Editing a nanobody against a bacterial response regulator receiver protein

The target is a bacterial response regulator receiver protein: MHPGHVLVVDDDETIREVAQMALQLVGGWRVTTAPSGAEALRLAHMDPPDVILLDVMMPVVDGPSTLVRLRADPVTREVPVVFLTAKFTPGQAHEWSGSGLAGVIAKPFDPMTLADQVARLLERPA

The starting nanobody, numbered sequentially along its chain: QVQLVESGGGLVQPGGSLRLSCAASGRGLFSISNYDMAWFRQAPGQGLEAVATITGKLGATYYADSVKGRFTISRDNSKNTLYLQMNSLRAEDTAVYYCAAAYIYGDPTPYWGQGTLVTVSS

Structure prediction before any mutation:
């Protein structure tokens, strides 16, 4: 098994625990978690993941601001980012287009299928 | 170094019930509370399906749609044992059921049990 590495960024401990279980046990990925954008930047620089699942609404440094900073760092600039959001509107989808997102996943997500959703966003069928 | 041993499988009629157990053991101060755990199943000619999961830290439970309302995952941390209560069994539940565990603070590679066969047949 060659699990990919996912960094999950969400200020909610329950979301981090559930996402870790969903991606690690069900999906076979290696998972690290961060409770904030600041910690996410640090961890992603030190151990660049294959994908970042990034909560949009976080205190202090929100998801979009974190993405800007990830793209400014040569170590992390190319890492795919998928937003996690409780609220998704057509206007927000347009606003984020062109930012280099790999995709968006709505919260609440289904832990039994989350890994499949991430895999589909990172690749198209070969 | 985690060992998982399933038991409780067998032959049962549709509508019946079974309770599967998974006894876990490891070195030192081993506790299943440090592991995310799940039941998987594999029916003849099918791939592995995750059936029910329980998180290590908070004990949150989740189920495949095919078993919601009929199956209950639970654990007894003092006995290091995971359970699957299966009620209202159907022919399509026939499968080998596997217990799996993944350490929540390290290597994501799961440990697997040997499996226990559940056959639901008239």
């Amino acid at each position: 098994m060659h699990p990919g590495h996912v960094l999950v960024v969400d200020d909610d401990e329950t979301i981090r625990e559930v996402a870790q279980m969903a991606l690690q046990l069900v999906g076979g990925w290696r998972v690290t978690t961060a409770p904030s954008g600041a910690e996410a930047l640090r961890l992603a620089h030190m151990d660049p993941p294959d994908v970042i699942l990034l909560d949009v609404m976080m205190p202090v440094v929100d998801g979009p601001s974190t993405l800007v900073r990830l793209r400014a760092d040569p170590v992390t600039r190319e890492v795919p980012v998928v937003f996690l959001t409780a609220k998704f509107t057509p206007g927000q989808a347009h606003e984020w287009s062109g930012s280099g997102l790999a995709g968006v996943i709505a919260k609440p997500f289904d832990p039994m299928t989350l890994a499949d959703q991430v895999a589909r966003l990172l690749e198209r069928p070969a | 170094q985690v060992q998982l041993v399933e038991s409780g499988g067998g032959l049962v009629q549709p509508g019946g019930s079974l309770r599967l157990s998974c006894a876990a053991s490891g070195r030192g101060l081993f506790s299943i509370s440090n592991y995310d755990m799940a039941w998987f199943r594999q029916a003849p000619g099918q791939g592995l399906e995750a059936v029910a999961t329980i998180t290590g830290k908070l004990g949150a439970t989740y189920y495949a749609d095919s078993v919601k309302g009929r199956f209950t995952i639970s654990r007894d941390n003092s006995k290091n044992t995971l359970y699957l209560q299966m009620n209202s069994l159907r022919a399509e539940d026939t499968a080998v059921y596997y217990c799996a565990a993944a350490y929540i603070y390290g290597d994501p590679t799961p440990y697997w049990g040997q499996g226990t066969l559940v056959t639901v047949s008239s």

All structures and binding outcomes here are computed predictions, with no measurements behind them.

What is the verdict on p.Thr55Tyr + p.Tyr62Leu in the binder's CDR2: tighter, looser or the same binding as the start?

Prediction: Far looser. Binder Thr55 originally hydrogen-bonds to target Glu17 and rests against it and Met21, while binder Tyr62 covers target Val18, Met21 and Pro111. The candidate cannot be placed reliably on the target. Crowding at 55 or the lost aromatic ring at 62 could be responsible, and the start remains the best design so far.

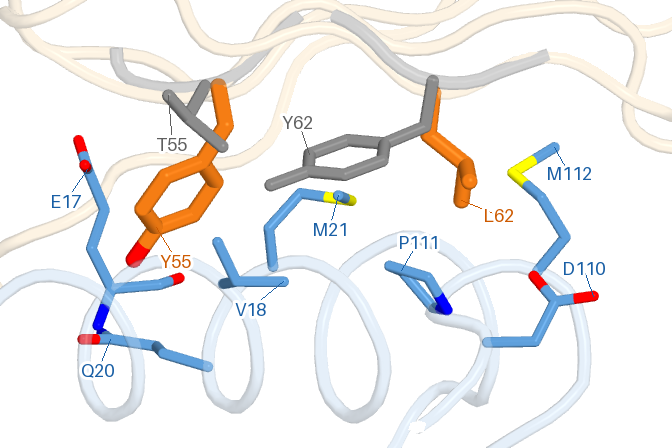
Binder p.Thr55Tyr + p.Tyr62Leu laid onto the earlier pose near target Glu17, Met21 and Pro111, with old side chains gray, new ones orange and target residues blue. The close-ups each come from a single predicted structure, whose polar contacts are dashed; only those that persist from model to model count as bonds in the text.

Is p.Thr55Arg on its own likely to hurt the interaction?

Prediction: Yes, it likely hurts badly. Arginine could in principle pair with target Glu17, yet no dependable binding pose emerges. Threonine's compact fit against target Glu17 and Met21 may leave little room for a long side chain, so the binder keeps Thr55.

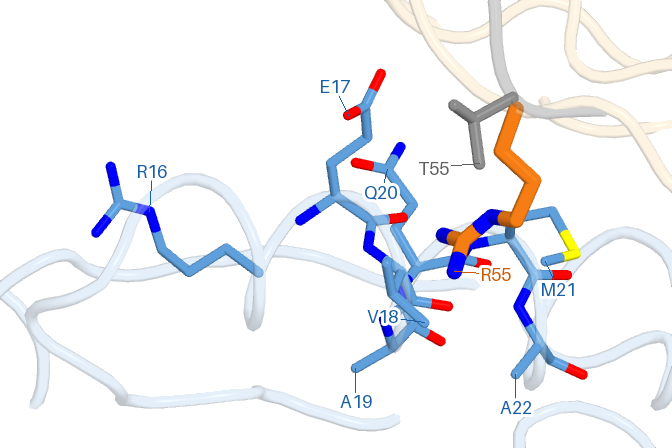
Binder p.Thr55Arg laid onto the earlier pose beside target Glu17, Val18 and Met21.

Does p.Pro110Arg, in CDR3, leave the target bound more firmly than the best design so far does?

Prediction: Yes, far more firmly. Proline only rests against target Leu25. Arginine keeps that contact, reaches target Gly28 and hydrogen-bonds to the backbone of Leu25. Backbone carbonyls near a helix end often lack partners, which may explain why a long hydrogen-bond donor suits this spot. The edit is carried forward.

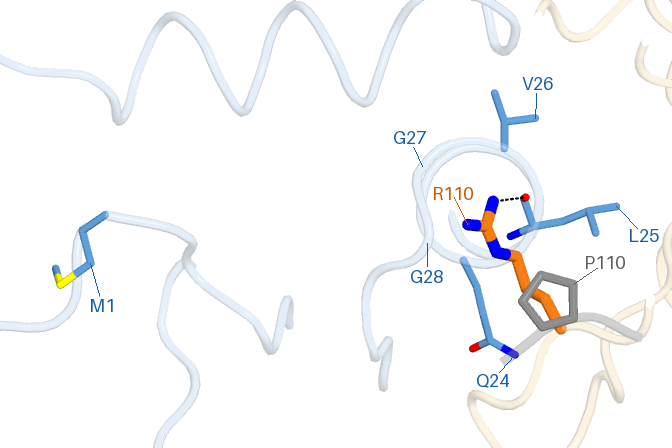
Binder p.Pro110Arg beside target Leu25, Val26 and Gly28.

Does the p.Pro108Arg candidate, also edited in CDR3, bind less well than the best design so far?

Prediction: No, about as well. Proline lies against target Arg30, whereas arginine only grazes target Gln24. Elsewhere, binder Asp65 comes close to the similarly charged target Asp110. Neither shift seems to matter much, and the binder keeps Pro108.

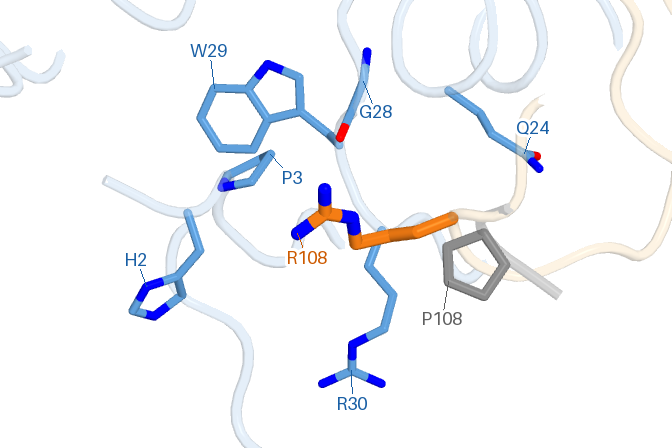
Binder p.Pro108Arg near target Gln24 and Arg30.

Would p.Ala100Trp, in CDR3, make this nanobody better or worse at binding?

Prediction: Far worse. Alanine just brushes target Leu25, and with tryptophan there is no trustworthy pose to inspect. A light contact need not mean spare room, and the large rigid ring probably does not fit. The edit is dropped.

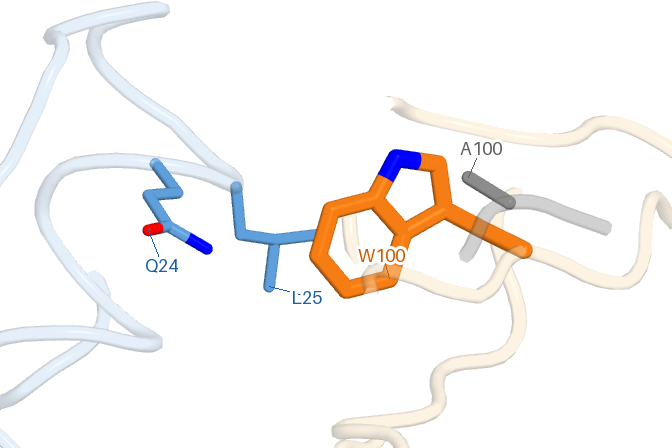
Binder p.Ala100Trp with target Gln24 and Leu25.

Is the nanobody a worse binder after p.Asp36Ile, in CDR1, than the best design so far?

Prediction: Yes, it binds far worse. Binder Asp36 touches target Met21 and Leu25 and sits near the like charge of target Glu17, so a neutral, hydrophobic replacement looks reasonable. Yet the candidate has no convincing bound arrangement. The contacts do not explain the loss, and Asp36 stays.

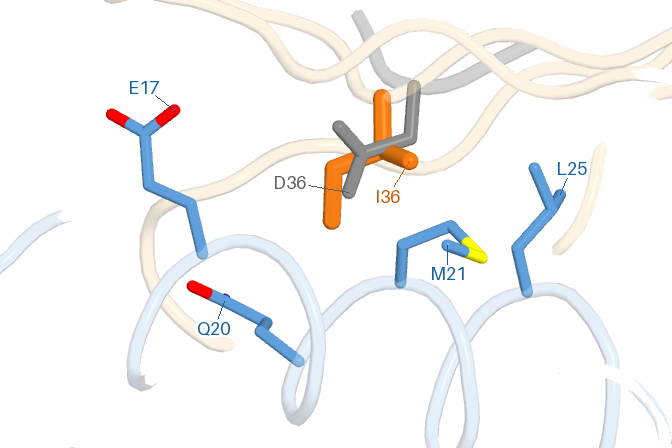
Binder p.Asp36Ile with target Glu17, Met21 and Leu25.

What is the verdict on p.Ala60Leu, in CDR2: tighter, looser or the same?

Prediction: Tighter. Alanine makes no lasting contact with the target, while leucine just reaches target Thr14 and Val18. It may add a little hydrophobic cover along the helix, though such faint contacts are an incomplete explanation. Leu60 joins Arg110 in the best design so far.

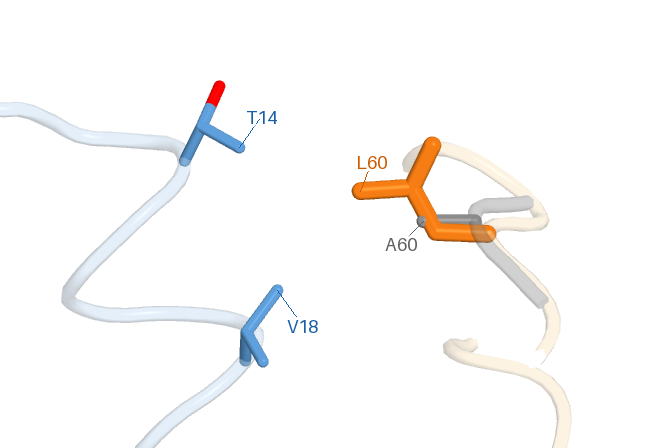
Binder p.Ala60Leu near target Thr14 and Val18.

Is p.Lys57Tyr, in CDR2, likely to hurt the interaction with the target?

Prediction: Yes, it likely does. Lysine forms a salt bridge with target Glu13. Tyrosine leans against that glutamate and preserves the backbone hydrogen bond to target Glu17, but carries no charge. Losing a positive group beside two acidic residues is a plausible cost, and the edit is set aside.

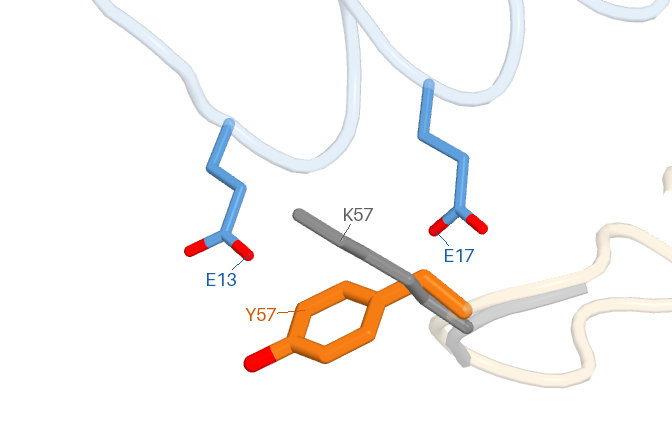
Binder p.Lys57Tyr beside target Glu13 and Glu17.

Does p.Lys57Arg leave the target held more firmly than the best design so far does?

Prediction: No, about as firmly. Arginine forms salt bridges with both target Glu13 and Glu17, but the backbone hydrogen bond to Glu17 is gone. Binder Asp36 also ceases to sit close to that glutamate. Either positive side chain appears to serve here, and the binder keeps Lys57.

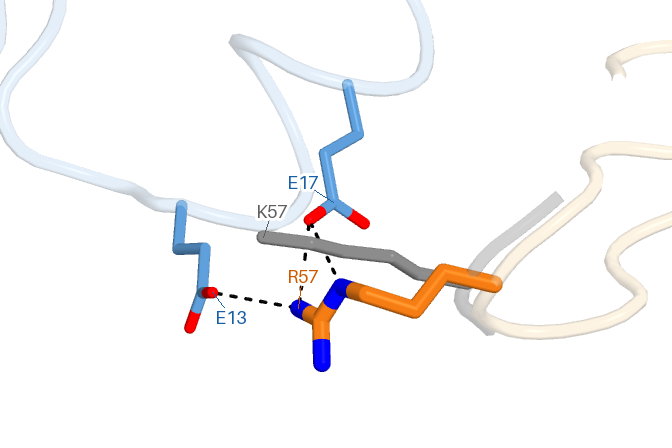
Binder p.Lys57Arg beside target Glu13 and Glu17.

Does the p.Leu58Lys + p.Ala102Val candidate, edited in CDR2 and CDR3, bind less well than the best design so far?

Prediction: No, it binds better. At binder position 58, lysine replaces leucine's packing against target Thr14 with a hydrogen bond, while retaining the contact and backbone hydrogen bond with target Glu17. At 102, valine touches target Gln24 as well as the Leu25 that alanine reaches. Binder Tyr103 and Asp107 lose their backbone hydrogen bonds to target Gln24. The gain could come from positive charge near an acidic patch, fuller packing or both, and the two edits are carried forward together.

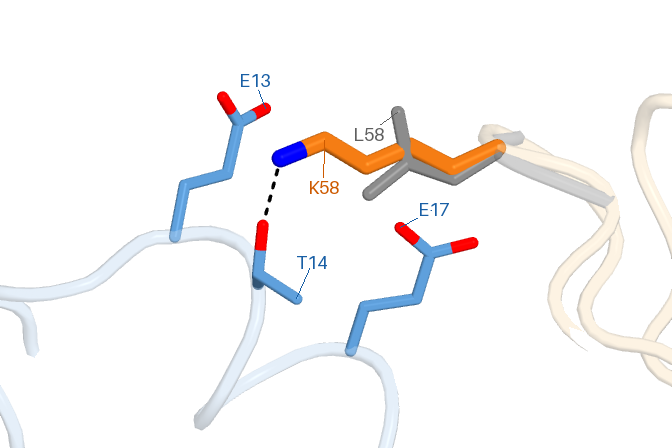
Binder p.Leu58Lys with target Glu13, Thr14 and Glu17.

Would p.Ala100Glu make the nanobody better or worse at binding the target?

Prediction: Neither better nor worse. Glutamate meets target Leu25 more fully than alanine does, and binder Thr53 also reaches that leucine. Binder Arg110 gives up its packing there but gains a hydrogen bond to the backbone of target Gln24. A flexible side chain seems to be accommodated where tryptophan is not, and the binder keeps Ala100.

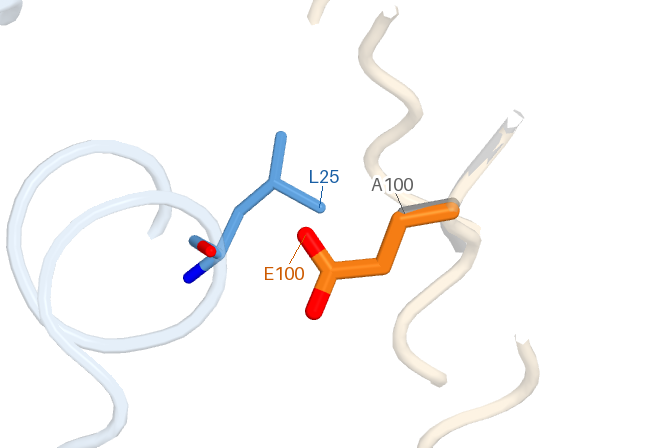
Binder p.Ala100Glu beside target Leu25.

Is the nanobody a worse binder after p.Ala101Trp + p.Arg110Met, both in CDR3, than the best design so far?

Prediction: Yes, it binds worse. Methionine still lies against target Leu25, but lacks arginine's hydrogen bond to its backbone and the contact with target Gly28. Tryptophan at 101 loses even alanine's light touch on Leu25. The missing hydrogen bond is a likely contributor, although the tryptophan may carry its own cost. Neither edit is kept.

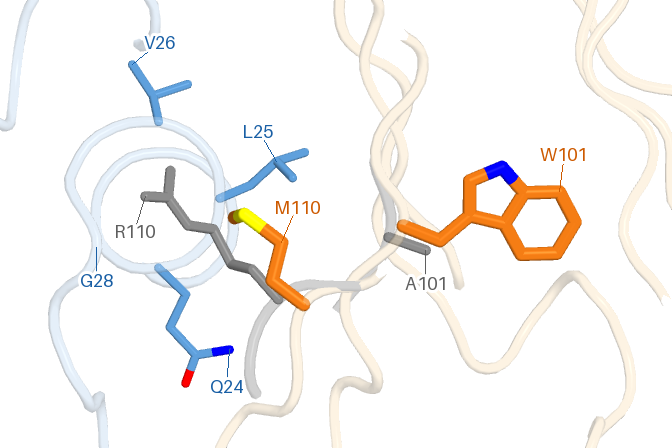
Binder p.Ala101Trp + p.Arg110Met near target Gln24, Leu25 and Gly28.

What is the verdict on p.Pro108Ser: tighter, looser or the same binding?

Prediction: About the same. In the best design so far, proline touches target Gln24 and Arg30. Serine keeps both contacts and adds hydrogen bonds to Gln24 and the backbone of target Val31. Such bonds may only replace those otherwise made with water, which would leave little net gain. Binder Pro108 stays.

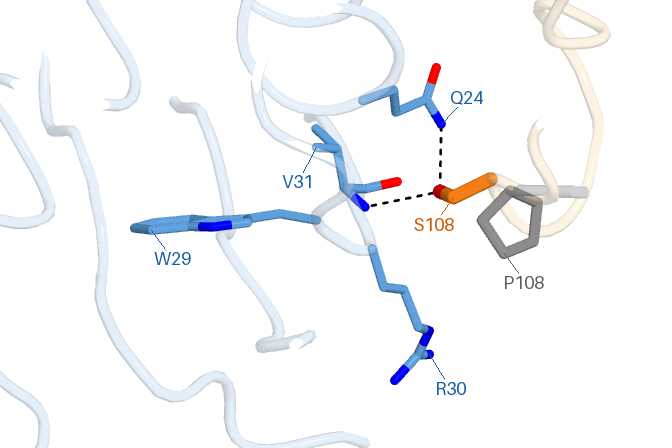
Binder p.Pro108Ser with target Gln24, Arg30 and Val31.

Does the p.Val102Phe candidate bind the target less well than the best design so far?

Prediction: Yes, less well. Phenylalanine contacts target Gln24 and Leu25 just as valine does, but nearby binder Ile104 loses its backbone hydrogen bond to target Gln20. Binder Asp65 also approaches target Asp110. The larger ring may push CDR3 out of position, and valine is retained.

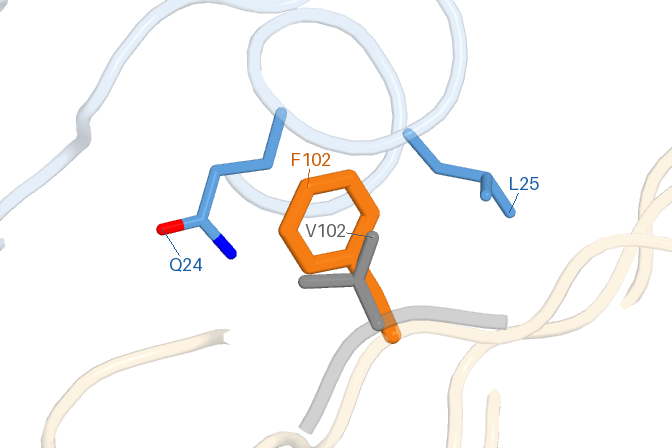
Binder p.Val102Phe beside target Gln24 and Leu25.

Hypothetically, would p.Lys58Ser strengthen or weaken the nanobody's hold on the target?

Prediction: Neither. Serine loses lysine's hydrogen bond to target Thr14, but makes one to target Glu17 and preserves the backbone bond to that residue. A positive charge therefore appears unnecessary at this position. With no gain from the swap, the binder keeps Lys58.

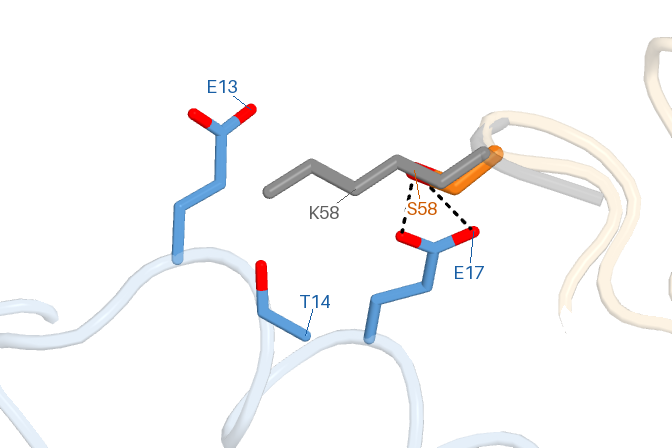
Binder p.Lys58Ser near target Glu13, Thr14 and Glu17.

Is the nanobody a worse binder after p.Ile104Val, in CDR3, than the best design so far?

Prediction: No, it binds about the same. Both residues hydrogen-bond to target Gln20 through the backbone, so trimming the side chain plausibly matters little. Elsewhere, binder Lys57 trades its salt bridge with target Glu13 for contact with Glu17, suggesting that this exact pairing is dispensable. Binder Ile104 stays.

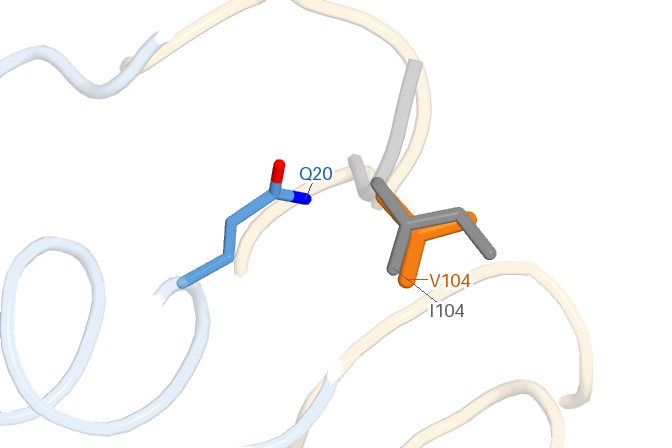
Binder p.Ile104Val beside target Gln20.

Does p.Lys58Arg leave the target bound more firmly than the best design so far does?

Prediction: No, about as firmly. Arginine keeps lysine's hydrogen bonds with target Thr14 and Glu17 and adds salt bridges to Glu13 and Glu17. These bring no clear benefit, perhaps because binder Lys57 already supplies positive charge to the patch. Lys58 is retained.

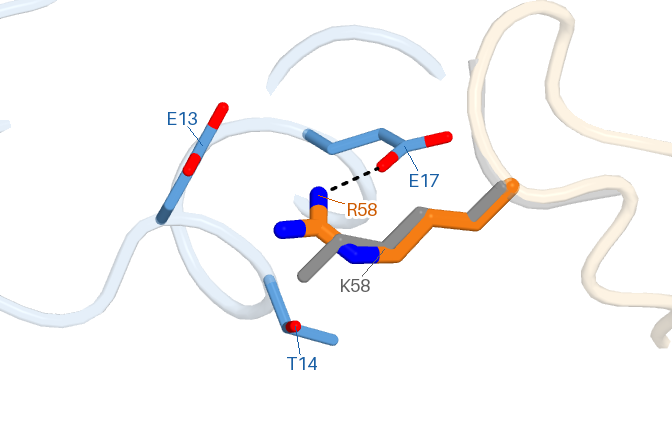
Binder p.Lys58Arg with target Glu13, Thr14 and Glu17.

Is p.Asp36Ser + p.Thr55Ile, spanning CDR1 and CDR2, likely to hurt the interaction?

Prediction: Yes, it likely does. Serine still touches target Met21 and removes a negative charge near target Glu17. Isoleucine settles against target Val18 and Met21 but cannot make threonine's hydrogen bond to Glu17. Binder Lys57 also loses both its salt bridge to target Glu13 and its backbone bond to Glu17, while binder Thr53 shifts from target Met21 to Leu25. The weakened polar network probably outweighs the new packing, though neither edit can be blamed alone. Both are dropped.

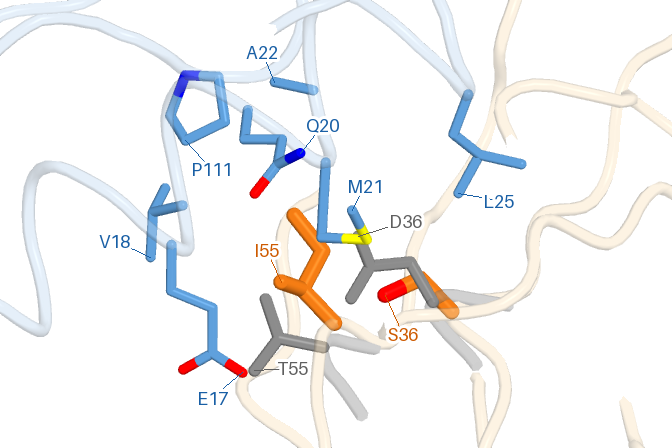
Binder p.Asp36Ser + p.Thr55Ile near target Glu17, Val18, Met21 and Leu25.

The best design overall carries p.Leu58Lys + p.Ala60Leu + p.Ala102Val + p.Pro110Arg. It has a confidently modelled interface and is predicted to bind far better than the start.

Its sequence is: QVQLVESGGGLVQPGGSLRLSCAASGRGLFSISNYDMAWFRQAPGQGLEAVATITGKKGLTYYADSVKGRFTISRDNSKNTLYLQMNSLRAEDTAVYYCAAVYIYGDPTRYWGQGTLVTVSS

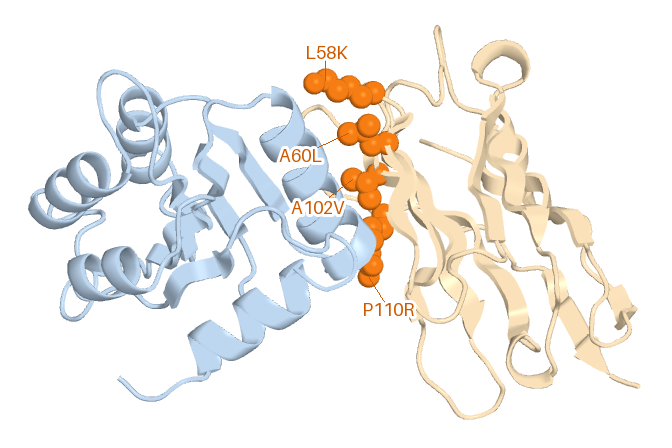
The whole final complex, with the target pale blue, the binder pale orange and the side chains that differ from the start shown as orange spheres.

The predictions favor a binder that meets the target's acidic Glu13 and Glu17 with polar CDR2 residues. That means a compact hydrogen-bonding threonine at binder position 55, lysine or arginine at 57, and lysine, serine or arginine at 58. Beside this patch, binder Thr53 and Tyr62 cover the hydrophobic surface formed by target Val18, Met21, Pro111 and Met112, and leucine is preferred to alanine at binder position 60.

Around target Leu25, the predictions most clearly favor arginine at binder position 110, where it both packs and donates a hydrogen bond to the target backbone. A modest hydrophobic side chain such as valine suits 102, with the backbone of binder residue 104 bonding to target Gln20. Binder Ala38 and Ala50 touch target Leu25 and Val26 respectively, but no candidate tests them.

The predictions argue against bulky side chains at binder position 55, large rings at 100 and 102, tyrosine at 57 and isoleucine in place of Asp36. Extra polar contacts at 58 and 108 are tolerated, but they are not expected to tighten binding.